Side-chain substitutions in a minibinder against a YCII-related domain-containing protein

Target, a YCII-related domain-containing protein from Bacteroidota: MKKLLIILLLFSGMLAQAQKEDREMTYKEGDVEFHMKMFYMLIFIRGDQSEEFSEKQLFDMQNEHLAHINEMAEAGAVLMAGPFGGDGEKRGILIFDVDTEAEVVEWMKGDPFIQNGRLTYEIHSWWTEKGKCLF

Starting binder, 78 residues: SKELSEATQERIREAVKDAELEEGKNGIKYYTVKVKSPDSDDEDDLDTKYLVILDDEGNVQVSKVVDGDVRQYPLKLK

The two are predicted to dock like this:
Amino acid sequence: MKKLLIILLLFSGMLAQAQKEDREMTYKEGDVEFHMKMFYMLIFIRGDQSEEFSEKQLFDMQNEHLAHINEMAEAGAVLMAGPFGGDGEKRGILIFDVDTEAEVVEWMKGDPFIQNGRLTYEIHSWWTEKGKCLF
Amino acid sequence: SKELSEATQERIREAVKDAELEEGKNGIKYYTVKVKSPDSDDEDDLDTKYLVILDDEGNVQVSKVVDGDVRQYPLKLK
């Protein structure tokens, strides 16, 4: 349904802001050809944590936060997720394989820590070479 | 502060052996365990609670609450 609605917007005379081909690029440098793809990197950032919750409430929200990340991964929206170590302001990253930044924002509405402001986030366009693996 | 100490990690691994596996939303599986506080000399003082979350491959993330903040750490269960 989402992609069907995006296709329907192509007849507006303005191309839908959600163009899939804008996320792929091939270029040559010397003898080497690079096949690049852009992903959205979301960085979780510590938000306002002044509202008091019990330890049980916080653990329940943590479970829901992780369950929602798993839901996004099962849907194919999130390819990688991981926390930063330590107790700094930046808390972790998600790598999104979606067509638009607006889709990232829509997905993040399901996160209980985003809903209550205990986390915020930044979204970055992140280009990498296709086919590279970390494992 | 960026990692749990090896002593704490070992206490968590040991506590998980006797813990009951729980299932949350969307197939998330986890344990809730109490282990000895890192600030206590008393071996019977089990006052630090951890949430230990597993993926389908047995990889693990540990959460705890510090001053109302949820903090996360990696853990290997082996």

The site centers on a helical stretch of the target bearing Glu55, Leu58, Phe59, Gln62, Asn63 and Leu66, against which the binder lays its strands. Nearby are the target's Arg46, Asp87, Arg91 and Arg118. No binder described here has been made or assayed, and all structures and binding effects are computed. Each mutant is built on and compared with the running best, initially the starting binder.

The first mutant changes binder Tyr50, a strand residue that grazes target Phe59, to Leu. It is predicted to bind worse. The model cannot place it confidently, and so faint an original contact does not explain the loss.

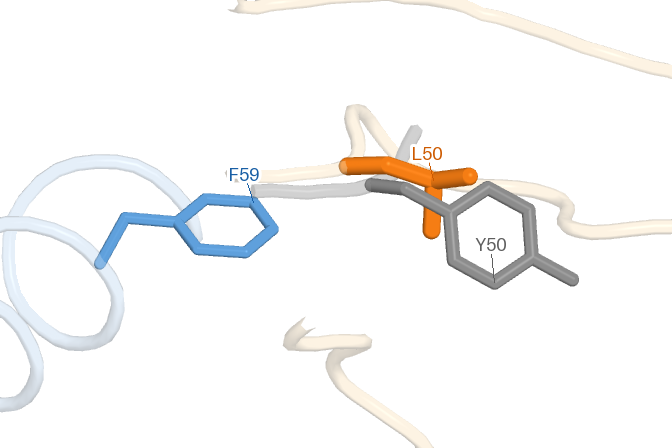
Tyr50 to Leu near target Phe59, with the old side chain gray, the new one orange and target residues blue. Dashes in these pictures mark polar contacts in a single prediction; the text counts only contacts that most of the models share.

Next come Lys64 to Gln and Asp69 to Ala. Binder Lys64 only brushes target Phe59, whereas Asp69 forms salt bridges with target Arg46 and Arg91 and a hydrogen bond to Gln49. Predicted binding is worse, with no reliable pose. Losing the carboxylate is a plausible cause, although the substitutions are not separated.

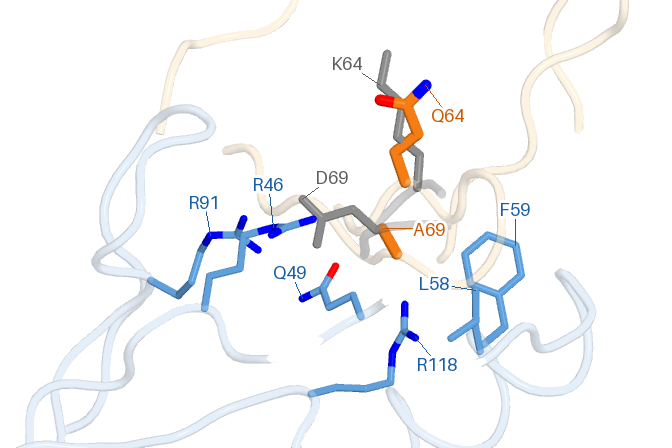
Lys64 to Gln and Asp69 to Ala, laid onto the earlier pose, with target Arg46, Gln49, Phe59 and Arg91.

Binder Gln61, lightly touching target Gln62, Leu66 and Pro83, is shortened to Asn. The mutant is predicted to bind about as well, though its pose is uncertain. These marginal contacts may contribute little. The running best is unchanged.

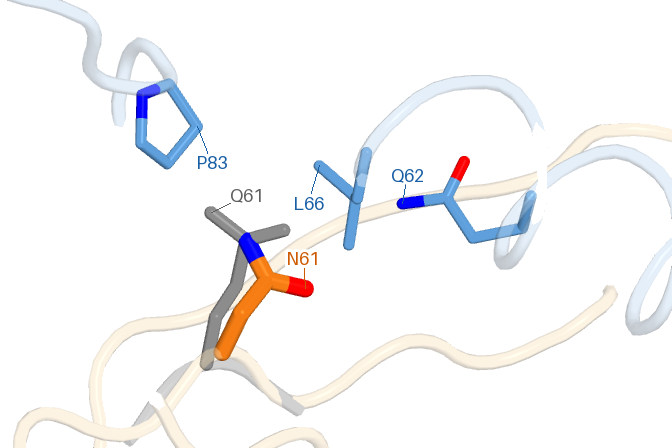
Gln61 to Asn, with target Gln62, Leu66 and Pro83.

Val65 to Ala is paired with Gly68 to Leu. Binder Val65 rests against target Glu55, Leu58 and Phe59, and the backbone of the loop residue Gly68 hydrogen-bonds to target Arg118. This pair is predicted to bind worse and has no dependable pose. Ala offers less nonpolar surface, and Leu may strain a loop suited to glycine; either could be responsible.

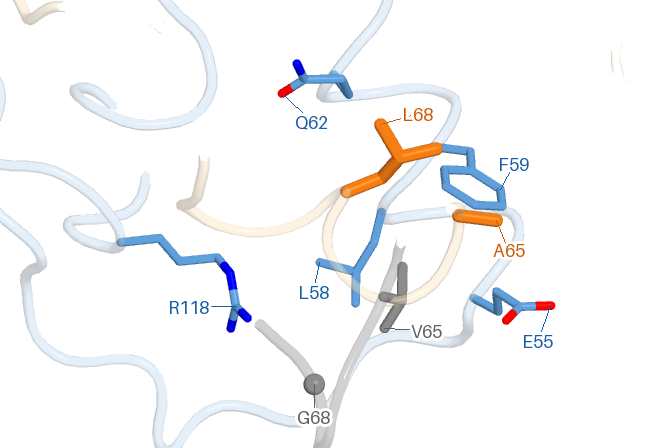
Val65 to Ala and Gly68 to Leu, laid onto the earlier pose, with target Glu55, Leu58, Phe59 and Arg118.

Another mutant combines Lys25 to Ile with Asp69 to Glu. Binder Lys25 skims target Ala67, while Asp69 engages target Arg46, Gln49 and Arg91. The prediction is for worse binding, without a settled pose. Glu keeps the charge but reaches farther, so geometry may matter here, unless Ile25 is at fault.

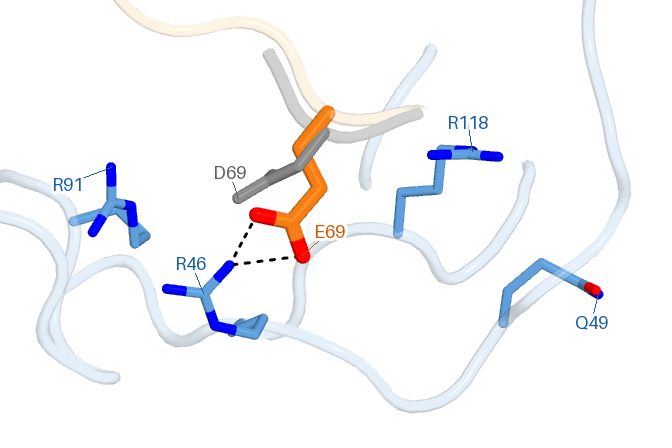
Asp69 to Glu, with target Arg46, Gln49, Arg91 and Arg118.

Tyr30 to Asp and Asp69 to Pro alter a binder ring lying against target Asn63 and the same arginine-bound carboxylate. The mutant is expected to bind worse, and its placement is unresolved. Pro removes the charge and fits poorly in strands, while Asp30 gives up the ring's packing. Their shares are unknown.

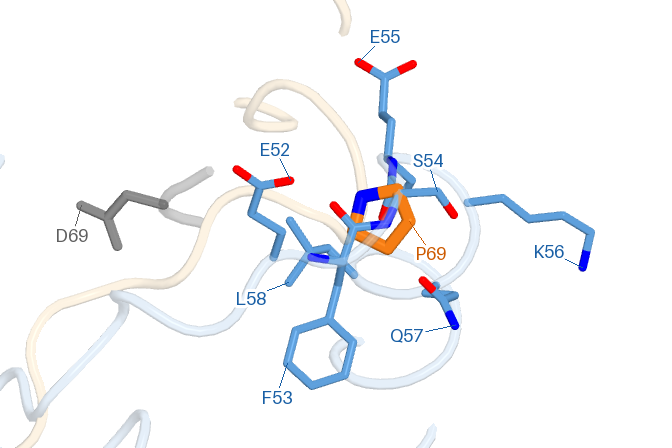
Asp69 to Pro, laid onto the earlier pose, with target residues Glu52 through Leu58.

Binder Val70, which nestles against target Leu58 and Gln62, becomes Tyr. Modelled binding is worse, and no clear pose emerges. The space that accepts Val is probably too small for an aromatic ring.

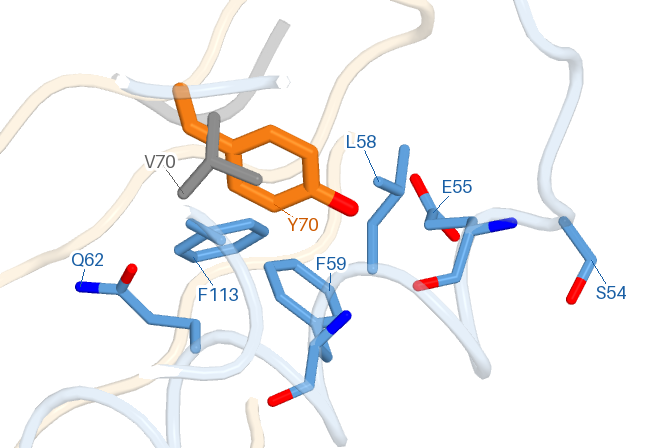
Val70 to Tyr, laid onto the earlier pose, with target Leu58, Phe59, Gln62 and Phe113.

Arg71 to Tyr comes with Gln72 to Phe. Binder Arg71 forms a salt bridge with target Asp87, and Gln72 hydrogen-bonds to target Gln62 and leans on Pro83. The double mutant is predicted to bind worse and lacks a trustworthy pose. Tyr cannot supply the charge, nor Phe the hydrogen bond, and either loss may matter.

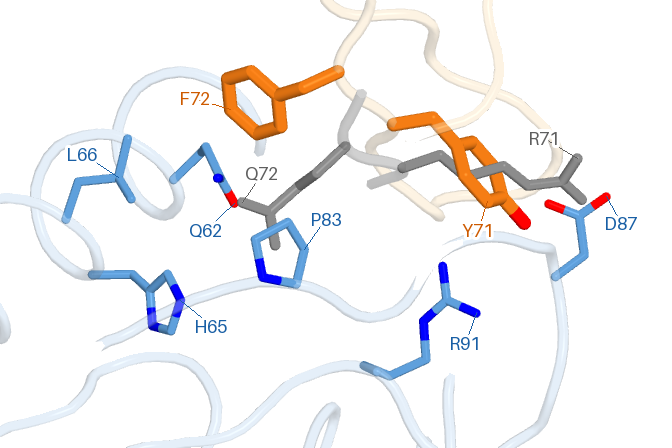
Arg71 to Tyr and Gln72 to Phe, with target Gln62, Pro83 and Asp87.

Tyr50 to Phe and Gln72 to Leu change the binder's light contact with target Phe59 and its contacts with target Gln62 and Pro83. Worse binding is predicted, with the pose in doubt. Like Phe72, Leu72 lacks the hydrogen-bonding amide, a possible shared cause that neither mutant isolates.

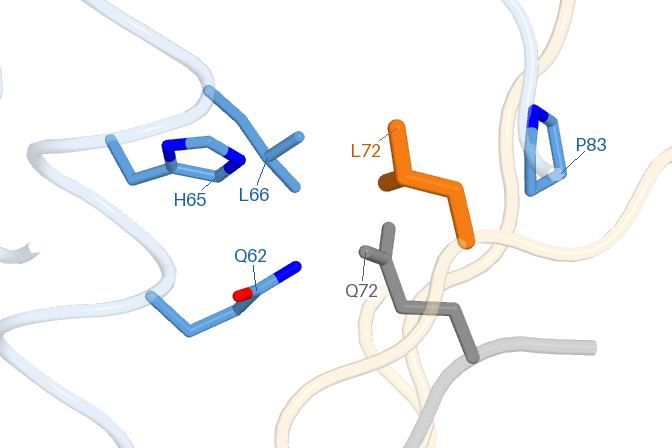
Gln72 to Leu, with target Gln62, His65, Leu66 and Pro83.

Binder Val52, a strand residue with no consistent target contact, is changed to Thr. This mutant is predicted to bind better and becomes the running best. Thr52 only grazes target Phe59 and Asn63, but the pose shifts. Binder Tyr30 and Tyr50 now pack against target Phe59, and Tyr50 also against Lys56. Binder Ile28 leaves target Ala67, and binder Lys49 loses its salt bridge with target Glu55. The gain may owe more to this repositioning than to the new hydroxyl's own contacts.

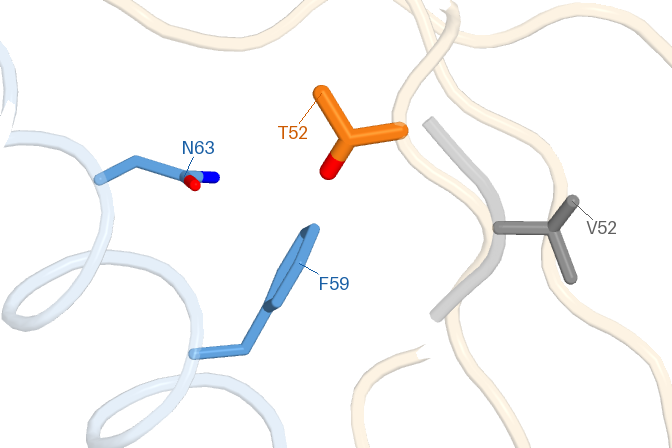
Val52 to Thr, with the earlier binder laid onto the mutant's pose, near target Phe59 and Asn63.

With Thr52 carried forward, Val70 to Tyr is repeated, the binder's Val still lying against target Leu58 and Gln62. It is again predicted to bind worse, with no firm pose. The shift apparently makes no room for a ring.

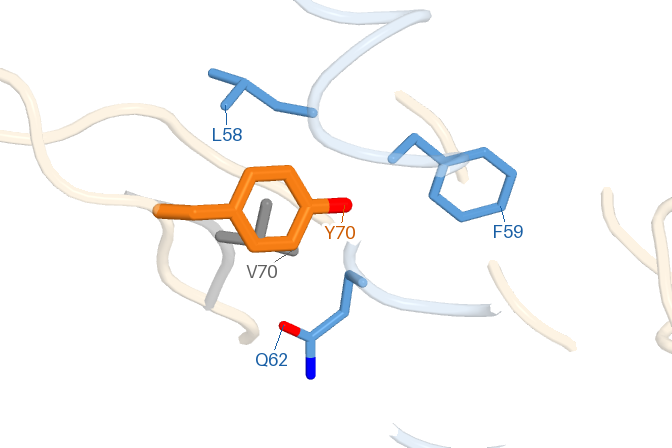
Val70 to Tyr in the Thr52 background, with target Leu58, Phe59 and Gln62.

Val70 to Arg alters the same contact with target Leu58 and Gln62. Predicted binding is far worse, and the binder cannot be placed reliably. Arg is also much larger than Val, and probably adds the cost of a charge beside nonpolar Leu58.

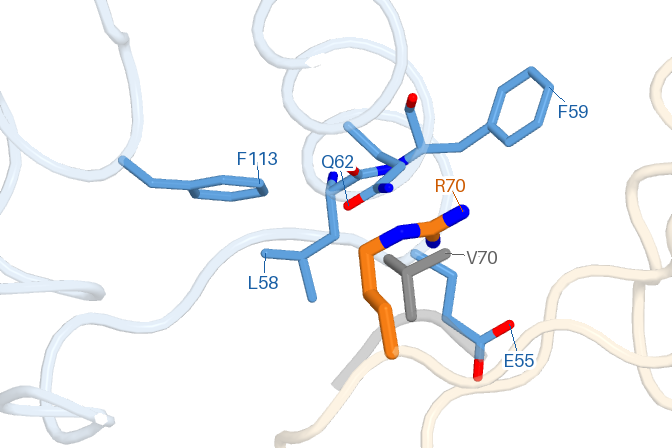
Val70 to Arg, with target Glu55, Leu58, Phe59, Gln62 and Phe113.

Tyr50 to Leu is also repeated, now that the binder's ring lies against target Lys56 and Phe59. This time the mutant is predicted to bind far better, and it becomes the running best. The pose shifts again, with Leu50 packing against target Phe59, Gln62 and Asn63. Binder Thr52 gains a hydrogen bond to target Asn63, Tyr30 moves from Phe59 to Asn63, and Ile28 regains Ala67. Binder Ser63 and Gln72 lose packing on target Phe59 and Gln62, respectively. Because Leu50 is unfavorable alongside Val52, its benefit depends on Thr52. The smaller side chain may allow a pose that the hydroxyl then secures.

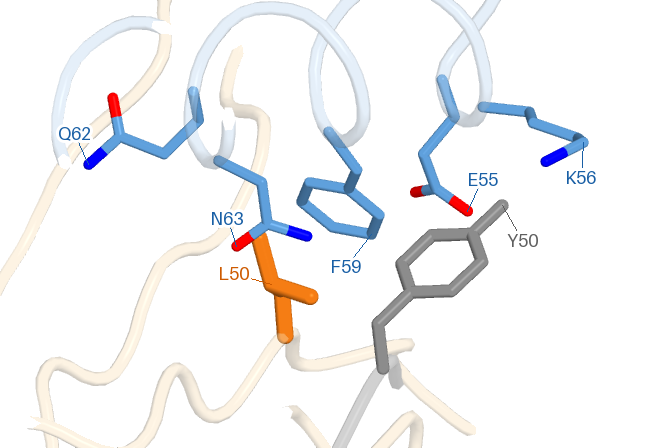
Tyr50 to Leu in the Thr52 background, with target Lys56, Phe59, Gln62 and Asn63.

Lys2 to Asp and Ile53 to Leu are made together. Binder Lys2, in a loop, brushes target Gly86 and Asp87, and Ile53 has no lasting contact in this pose. Predicted binding is essentially unchanged, and neither substitution is kept. The backbone of binder Val70 gains a hydrogen bond to target Arg91, but neither new side chain steadily touches the target, which may explain the indifference.

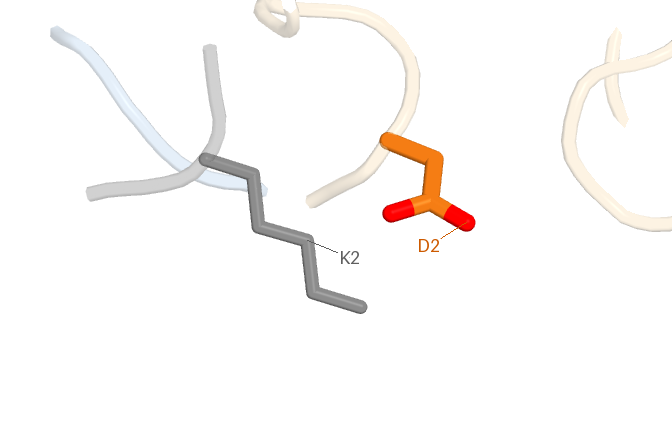
Lys2 to Asp, with the earlier binder laid onto the mutant's pose and no target residue close enough to draw.

Binder Val65, still against target Glu55, Leu58 and Phe59, is replaced by His. The mutant is predicted to bind far worse and finds no convincing pose. A larger, polar ring probably fits this largely nonpolar patch poorly. Together with the earlier Ala65 double mutant, this suggests that Val is near the preferred size.

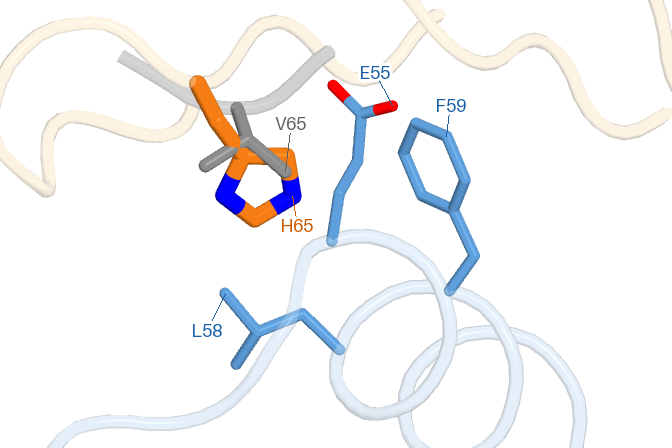
Val65 to His, laid onto the earlier pose, with target Glu55, Leu58 and Phe59.

Asn26 to Lys is combined with Ile28 to Val. Binder Asn26, in a loop, glances off target Ala67, and Ile28 lies against target Asn63, Leu66 and Ala67. Better binding is predicted, making this the running best. Lys26 forms a salt bridge with target Glu71, while Val28 packs only against Asn63. The new charge pair is a likely contributor, but neither substitution is tried alone.

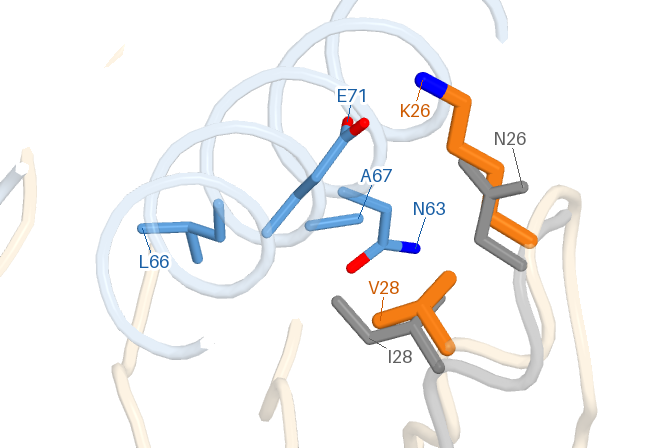
Asn26 to Lys and Ile28 to Val, with target Asn63, Leu66, Ala67 and Glu71.

The best design overall carries Lys26, Val28, Leu50 and Thr52. It is predicted to bind far better than the starting binder, with a confidently modelled interface.

Final binder: SKELSEATQERIREAVKDAELEEGKKGVKYYTVKVKSPDSDDEDDLDTKLLTILDDEGNVQVSKVVDGDVRQYPLKLK

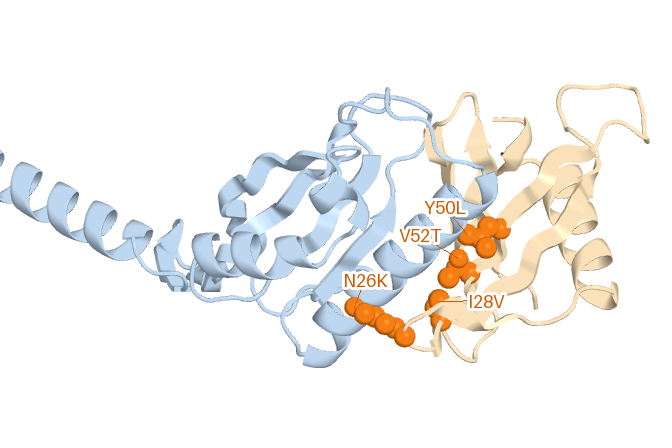
The final complex, with the target pale blue, the binder pale orange and side chains that differ from the start as orange spheres.

For this target, the predictions favor compact nonpolar side chains against the helix: binder Val65 on target Leu58 and Phe59, Val70 on Leu58 and Gln62, and Leu50 on Phe59, Gln62 and Asn63, provided Thr52 is present to hydrogen-bond to Asn63. Around this core they favor complementary polar groups: binder Asp69 for target Arg46 and Arg91, Arg71 for Asp87, Gln72 for Gln62 and Lys26 for Glu71. The evidence for these comes only from paired substitutions. Binder Lys25 also pairs with target Glu64 in the final model, and Tyr30 and Gly68 retain their contacts with target Asn63 and Arg118. The predictions argue against large or charged side chains at binder position 70, His at 65 and Leu50 alongside Val52, and more tentatively against replacing Asp69 or Gln72.